Tuning a nanobody against a putative 2-iminobutanoate/2-iminopropanoate deaminase

Target deaminase: MVFLSGCIPLVPETMKVIEGGIEEQTRQAFRNFQAVLKASGCTTNDVVKTTVFLQSLGDFGKVNEIYAEIFGEHKPARSCVEVAKLPLGVLFEIEGIAVRK

Starting nanobody: QVQLVESGGGLVQAGGSLKVSCAASGRPSDLKVAAWFRQAPGKEREFVSGITWSGSTQYADSVKGRFTISRDNTKNTVSLQMDSLKPEDTAVYYCAAEQFYFEDLDLEEEYDYWGQGTQVTVSS

Backbone model:
């Protein structure tokens, strides 16, 4: 069982939040999430649970479009919640649990 | 392991058409993106076209309007229909695929799986 700590939209090369709004931030956080999966010997098809943290549930539609592209036909169990604040003022964070098959 | 095998290459006259196909095996349902790259003698390998699991496509400017990428999930194949072929399209065409989704399908370094290539030769 692999526990994936929260990924936020930091650009690894600069360690700064990616420029842009929810779409850019969600995509960067997923790039980070997928890098951790790859380093763990997993793919997104190995993910069994995600928790998505949003600054605003008004962003859910756009976030869900990107989320669906990332996971394809695979549908891990998901919780999605709105929070008061996220680290560094980001709009999106994702954590998860994967099982290597 | 995902394994990719190309087929359909050959010799064709300028202005003609050819279809190349890429068959995936191993864990093909894990694939999120696939692409065709090509390498002409003495040149760097370059992006031709890519497709996502949902069917979104991208094309290099040099092939737009002439080439069509498609996929068949039931056969686990990705195909490239090449029309209005020119001598400059002569190259070894490589199929590439990746288990992780990414937007810019022309990023060669993001693909972990590659076929052996199939030769396409366009005579003038």
């Amino acid at each position: 069982m692999v526990f994936l700590s929260g990924c936020i939209p930091l650009v690894p090369e600069t360690m700064k939040v990616i420029e842009g709004g929810i779409e850019e931030q969600t995509r960067q956080a997923f790039r980070n999430f997928q890098a951790v999966l790859k380093a763990s010997g997993c793919t997104t098809n190995d993910v069994v649970k995600t928790t998505v943290f949003l600054q605003s549930l008004g962003d859910f539609g756009k976030v869900n479009e990107i989320y669906a592209e990332i996971f394809g036909e695979h549908k891990p169990a998901r919780s999605c919640v709105e929070v008061a604040k996220l680290p560094l003022g980001v709009l999106f964070e994702i954590e998860g649990i994967a099982v290597r098959k | 392991q995902v394994q990719l095998v190309e087929s359909g290459g050959g010799l064709v006259q300028a202005g003609g058409s050819l279809k190349v196909s890429c068959a995936a095996s191993g864990r093909p349902s894990d694939l999120k993106v696939a692409a065709w790259f090509r390498q002409a003698p003495g040149k760097e390998r370059e992006f031709v076209s890519g497709i996502t699991w949902s069917g979104s496509t991208q094309y290099a400017d040099s092939v737009k309007g002439r080439f069509t990428i498609s996929r068949d999930n039931t056969k686990n194949t990705v195909s490239l229909q090449m029309d209005s072929l020119k001598p400059e399209d002569t190259a070894v065409y490589y199929c590439a695929a990746e288990q992780f989704y990414f937007e810019d399908l022309d990023l060669e370094e993001e693909y972990d799986y590659w076929g052996q290539g199939t030769q396409v030769t366009v005579s003038s």

The site was largely helical, taking in the target's R27, R31, Q34, L37, K38, T44 to D46 and A68 to F71, along with loop residues such as T43, G72 and E73. All three of the nanobody's CDR loops reached it. Numbering runs sequentially along each chain, and every replacement is in the nanobody. The structures were modeled, not measured, so every effect on binding is a prediction.

1. W53R/F100L changed two aromatics: W53 in CDR2 lay against the target's E69, G72 and E73, and F100 in CDR3 against its Q34, L37, K38, T43 and T44. The mutant underperformed the starting design in silico. R53 formed a salt bridge with E73 but gave up tryptophan's packing, while L100 missed L37 and T44. The added charge pairing apparently could not repay the lost ring surface.

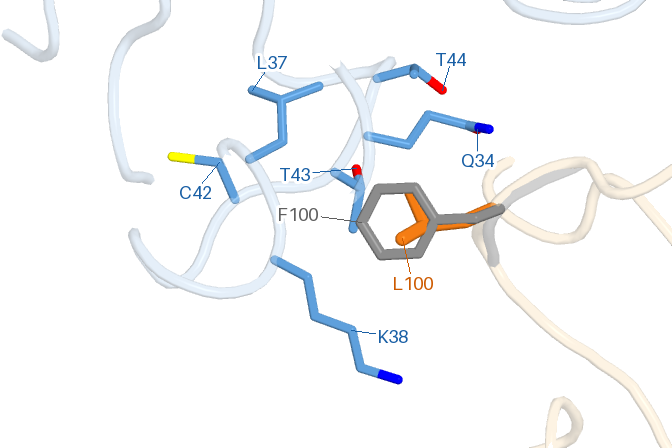
F100L beside target Q34, L37, K38, T43 and T44, with the old side chain gray, the new one orange and target residues blue. These views use one predicted model apiece and draw its polar contacts as dashes; the text counts only contacts that most of the models share.

2. S54Y/F100P replaced a CDR2 serine with no lasting target contact, along with the well-packed F100. In silico it underperformed the start by a wide margin. The complex could not be modeled reliably, so contacts offer no explanation, though proline may have distorted CDR3.

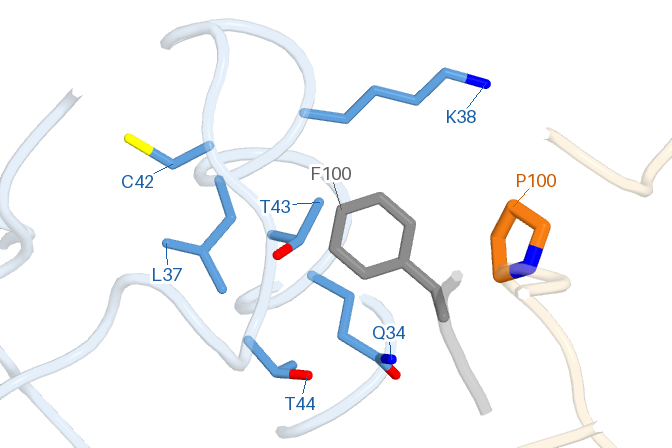
F100P with target Q34, L37, K38, T43 and T44.

3. S54L/F100V put aliphatic side chains at the same two positions. It also underperformed the start badly in silico. Again no trustworthy binding arrangement emerged. Valine may be too short to stand in for the ring, but crowding at 54 could also have contributed.

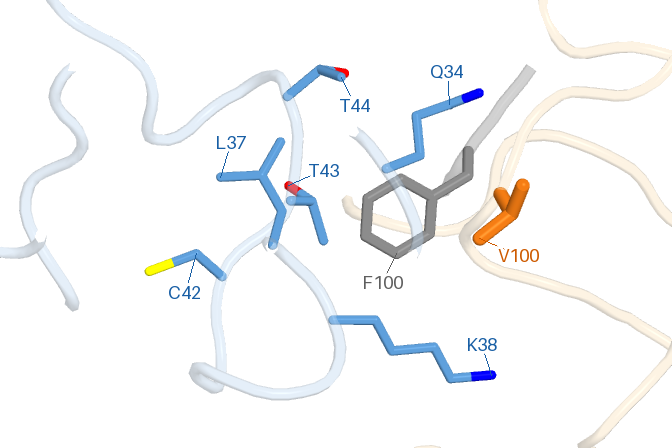
F100V near target Q34, L37, K38, T43 and T44.

4. S29G/Y101L altered a CDR1 serine that grazed target N45 and a CDR3 tyrosine that rested against E69 and I70, its backbone hydrogen-bonded to Q34. This mutant roughly matched the start in silico. L101 kept those contacts, suggesting that a ring was not essential here, though the nanobody's R27 lost its salt bridge to target D46.

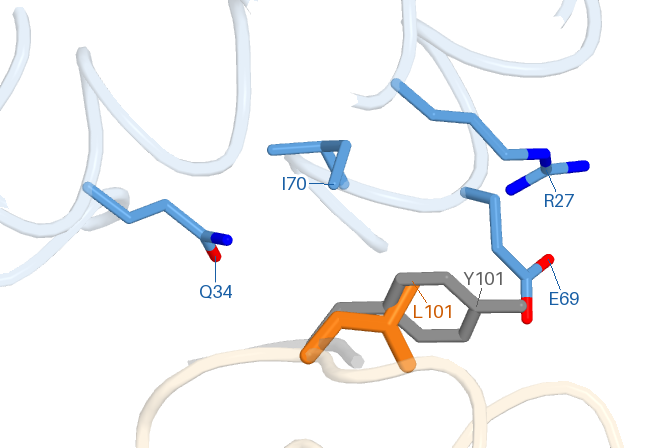
Y101L with target Q34, E69 and I70.

5. Y101F/D106S removed the hydroxyl from the ring beside target E69 and I70, and a CDR3 charge with no regular partner. It outperformed the start in silico and became the best design so far. F101 retained tyrosine's contacts, and the nanobody's E103 gained a salt bridge to target R31. Phenylalanine may suit the nonpolar I70, and shedding an unpaired charge may help, but their effects were not separated.

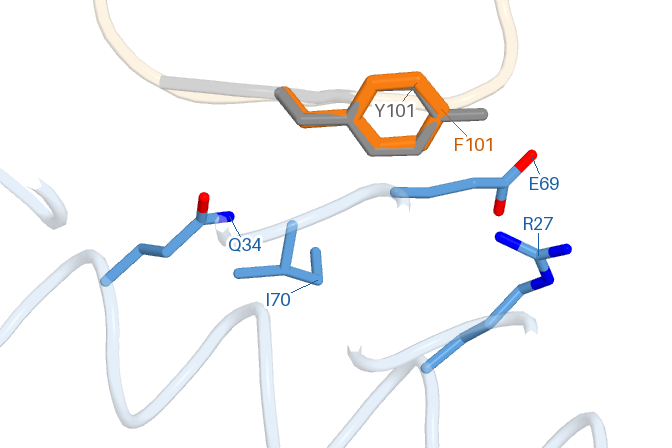
Y101F beside target Q34, E69 and I70.

6. D30G/F101W removed a CDR1 side chain that hydrogen-bonded to target N45 and enlarged the ring against E69 and I70. The mutant heavily underperformed the best design so far in silico. W101 and the nanobody's S54 gained hydrogen bonds to E69, but G30 only brushed N45, and the nanobody's W53 and F100 lost some packing. The bulkier indole may have displaced its neighbors.

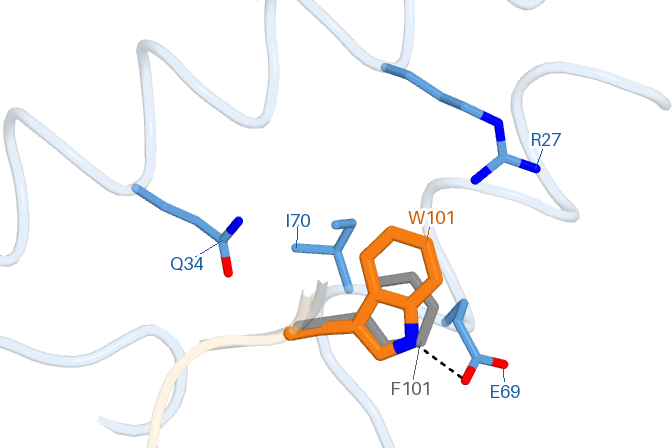
F101W against target Q34, E69 and I70.

7. D30Q/F101T placed neutral polar residues at those same contacts with target N45, E69 and I70. In silico, it underperformed severely. Q30 lost the hydrogen bond, T101 no longer reached E69, and the salt bridge to target D46 disappeared. Glutamine was probably a poor geometric substitute, and threonine too small.

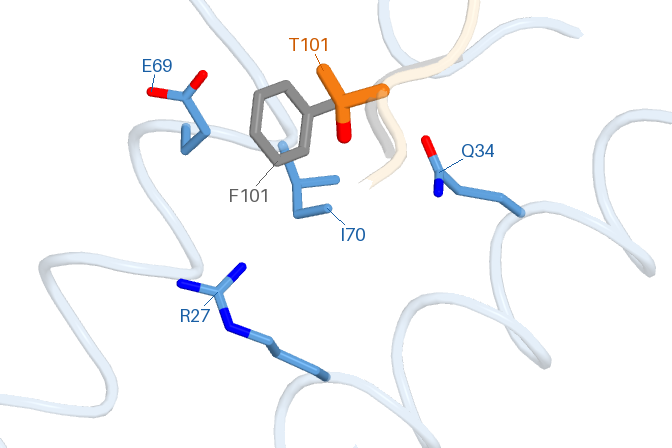
F101T near target Q34, E69 and I70.

8. F101R/E103D changed the ring beside target E69 and I70 and shortened the CDR3 glutamate paired with target R27 and R31. It underperformed by a large margin in silico. R101 made no salt bridge with E69 and stopped packing against it, while D103 held only R27. Both the glutamate's reach and a nonpolar 101 probably mattered.

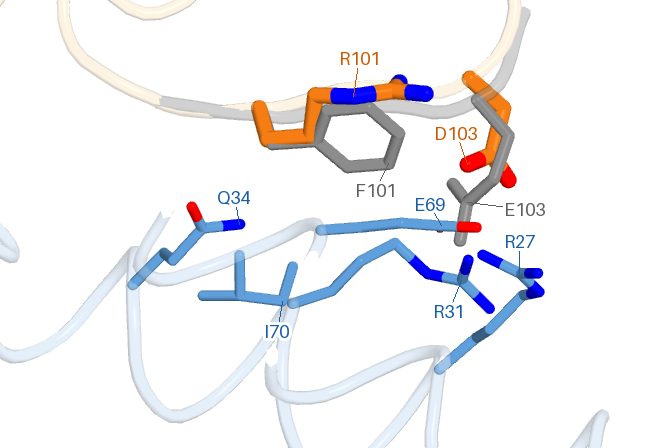
F101R/E103D with target R27, R31, Q34, E69 and I70.

9. D30F/D112Q neutralized two aspartates, one hydrogen-bonded to target N45 and the other, in CDR3, paired with K38. The mutant underperformed in silico. F30 still leaned on N45 but could not hydrogen-bond, Q112 disengaged, and the bridge to target D46 went too. Nonpolar bulk seemed an inadequate exchange for these polar links.

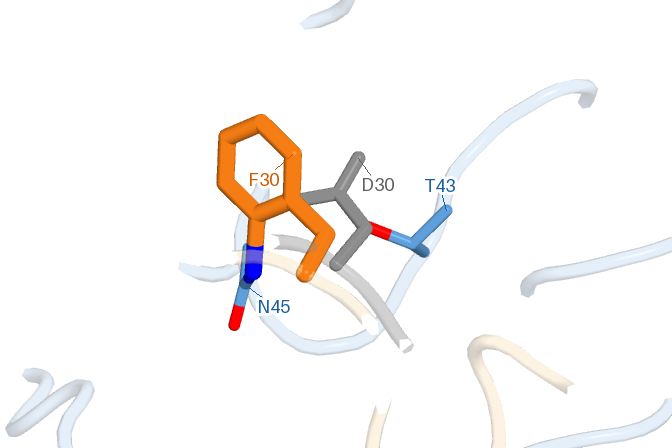
D30F beside target T43 and N45.

10. L31I/S56K changed a CDR1 and a CDR2 residue, neither in sustained contact with the target. It outperformed the best design so far in silico, and both replacements were carried forward. K56 formed a salt bridge with target E69, I31 stayed out of contact, and the backbone of the nanobody's S29 hydrogen-bonded to N45. The new charge pair is a plausible reason, although I31 may have helped shape CDR1.

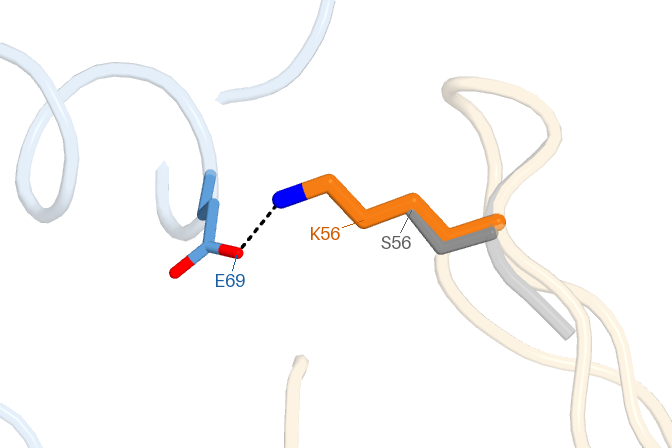
S56K with target E69.

11. F101L/D112F replaced the ring against target E69 and I70 and the aspartate paired with K38. In silico the mutant greatly underperformed the new best design. L101 preserved the contacts at its position, whereas F112 found no partner. Since leucine was tolerated in mutant 4, the lost salt bridge is the likelier cause.

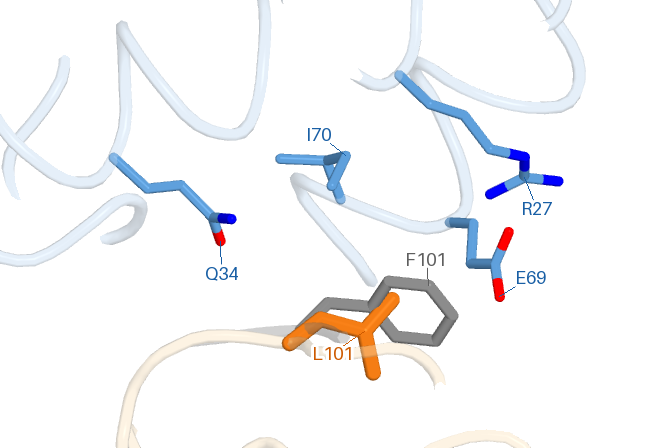
F101L near target Q34, E69 and I70.

12. F100H/F101W swapped both CDR3 phenylalanines, which covered the target's Q34 to T44 patch and its E69 and I70. It underperformed sharply in silico. H100 touched Q34 and K38 but let go of L37, T43 and T44. As in mutant 6, W101 hydrogen-bonded to E69, which apparently could not offset lost packing.

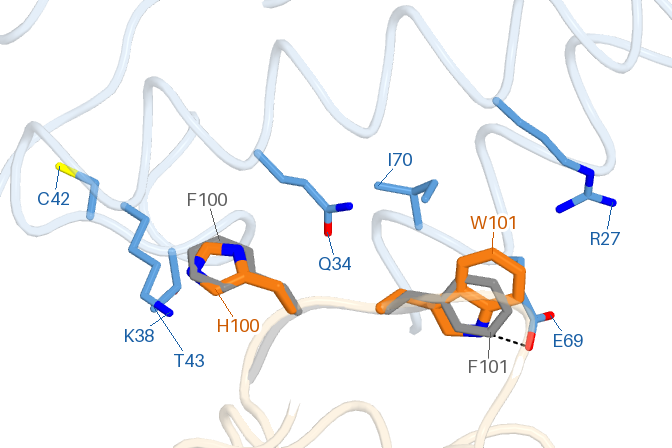
F100H/F101W with target Q34, K38, T43, E69 and I70.

13. K32T/F100T shortened a CDR1 lysine that hydrogen-bonded to target N45 and lay along F71, and removed the ring spanning Q34 to T44. This mutant underperformed drastically in silico. T32 merely skimmed T44, and T100 reached only Q34. Both threonines were probably too short to bridge the gap.

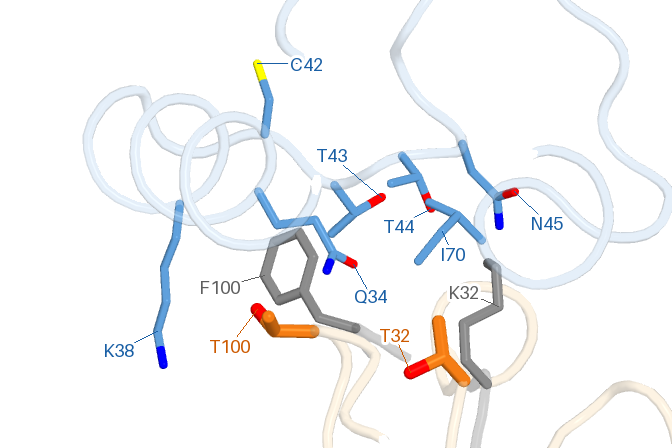
F100T/K32T near target Q34, K38, T43, T44 and N45.

14. F100Y/F101L added a hydroxyl to the ring beside target L37 and T44 and replaced the one beside E69 and I70. The pair underperformed in silico. Y100 hydrogen-bonded to the backbone of target C42 but lost L37 and T44, while L101 kept the usual contacts. The hydroxyl may have drawn the ring out of its best fit.

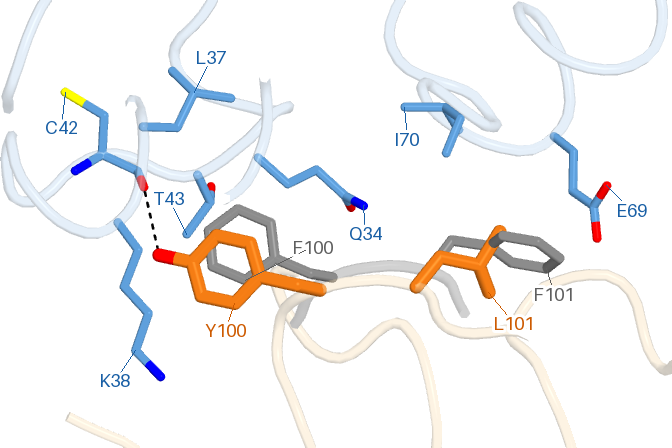
F100Y/F101L with target Q34, L37, K38, C42, E69 and I70.

15. K32A/W53R removed the lysine touching target N45 and F71 and the tryptophan covering E69, G72 and E73. In silico it underperformed. A32 fell out of contact, and R53 hydrogen-bonded to the I70 backbone and touched G72, with no salt bridge this time. Arginine again seemed a poor substitute for a flat ring, though the lysine's loss may have counted too.

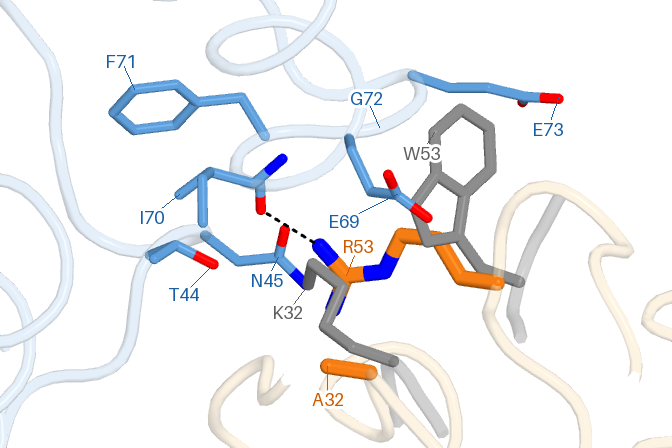
W53R/K32A beside target N45, E69, I70, F71, G72 and E73.

16. F100H alone changed the ring against target Q34, L37, K38, T43 and T44. It underperformed in silico. Histidine kept only Q34 and K38, suggesting that a smaller, more polar ring fills this patch poorly. The drop was milder than in mutant 12, implying that W101 had added a cost there.

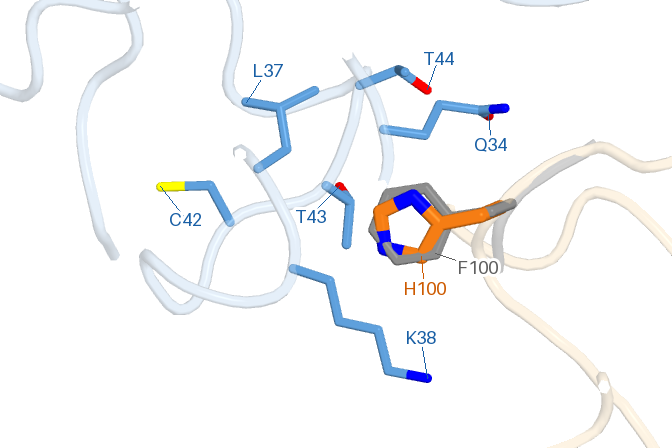
F100H with target Q34, L37, K38, T43 and T44.

17. P28A replaced a CDR1 proline that made no consistent target contact. The mutant outperformed the best design so far in silico and was kept. A28 also stayed clear of the target, but the nanobody's D30 gained a hydrogen bond to T43. Removing proline's backbone constraint may have let the loop settle closer.

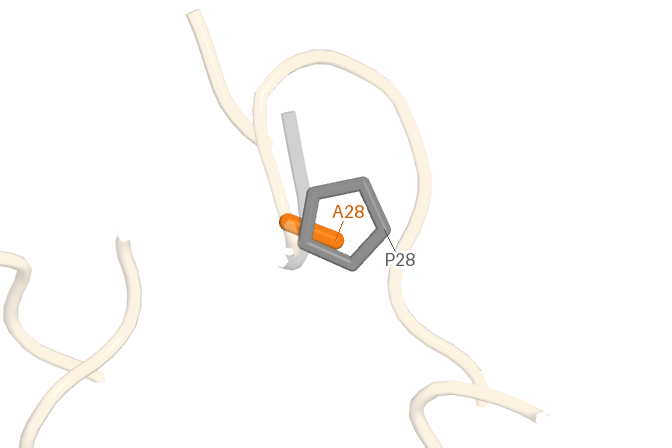
P28A, with no target residue near enough to be drawn.

The overall best design carried P28A/L31I/S56K/Y101F/D106S. It far outperformed the start in silico, with a confidently predicted interface.

Final nanobody: QVQLVESGGGLVQAGGSLKVSCAASGRASDIKVAAWFRQAPGKEREFVSGITWSGKTQYADSVKGRFTISRDNTKNTVSLQMDSLKPEDTAVYYCAAEQFFFEDLSLEEEYDYWGQGTQVTVSS

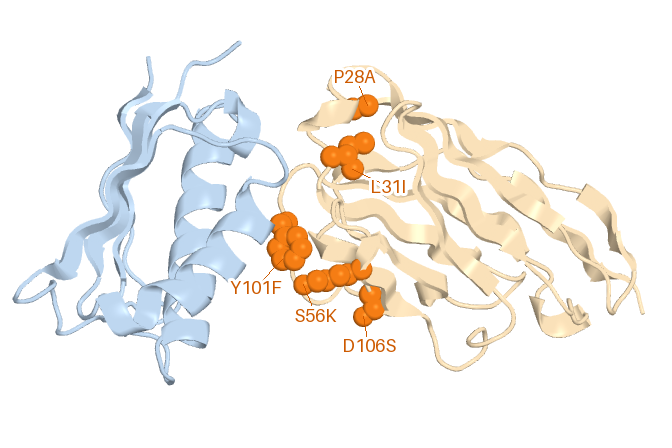
The final complex, with the target pale blue, the nanobody pale orange and side chains differing from the start as orange spheres.

For this target, the predictions favor an aromatic center. The nanobody's position 100 did best as phenylalanine, covering target Q34, L37, K38, T43 and T44. Position 101 suited a moderately large hydrophobic residue against E69 and I70, with phenylalanine in the best design and leucine apparently tolerated. Tryptophan at 53 covered E69, G72 and E73.

Around that center, the models favor polar side chains with the right charge and reach: the nanobody's D30 and K32 for target N45, its R27 for D46, K56 for E69, E103 for target R27 and R31, and D112 for K38. Alanine was preferred to proline at 28. The predictions argue against smaller or more polar residues at 100, against tryptophan, threonine or arginine at 101, and against trading away packing for a new hydrogen bond or salt bridge. Most of these replacements came in pairs, so the single-position evidence is firmest at 100 and 28.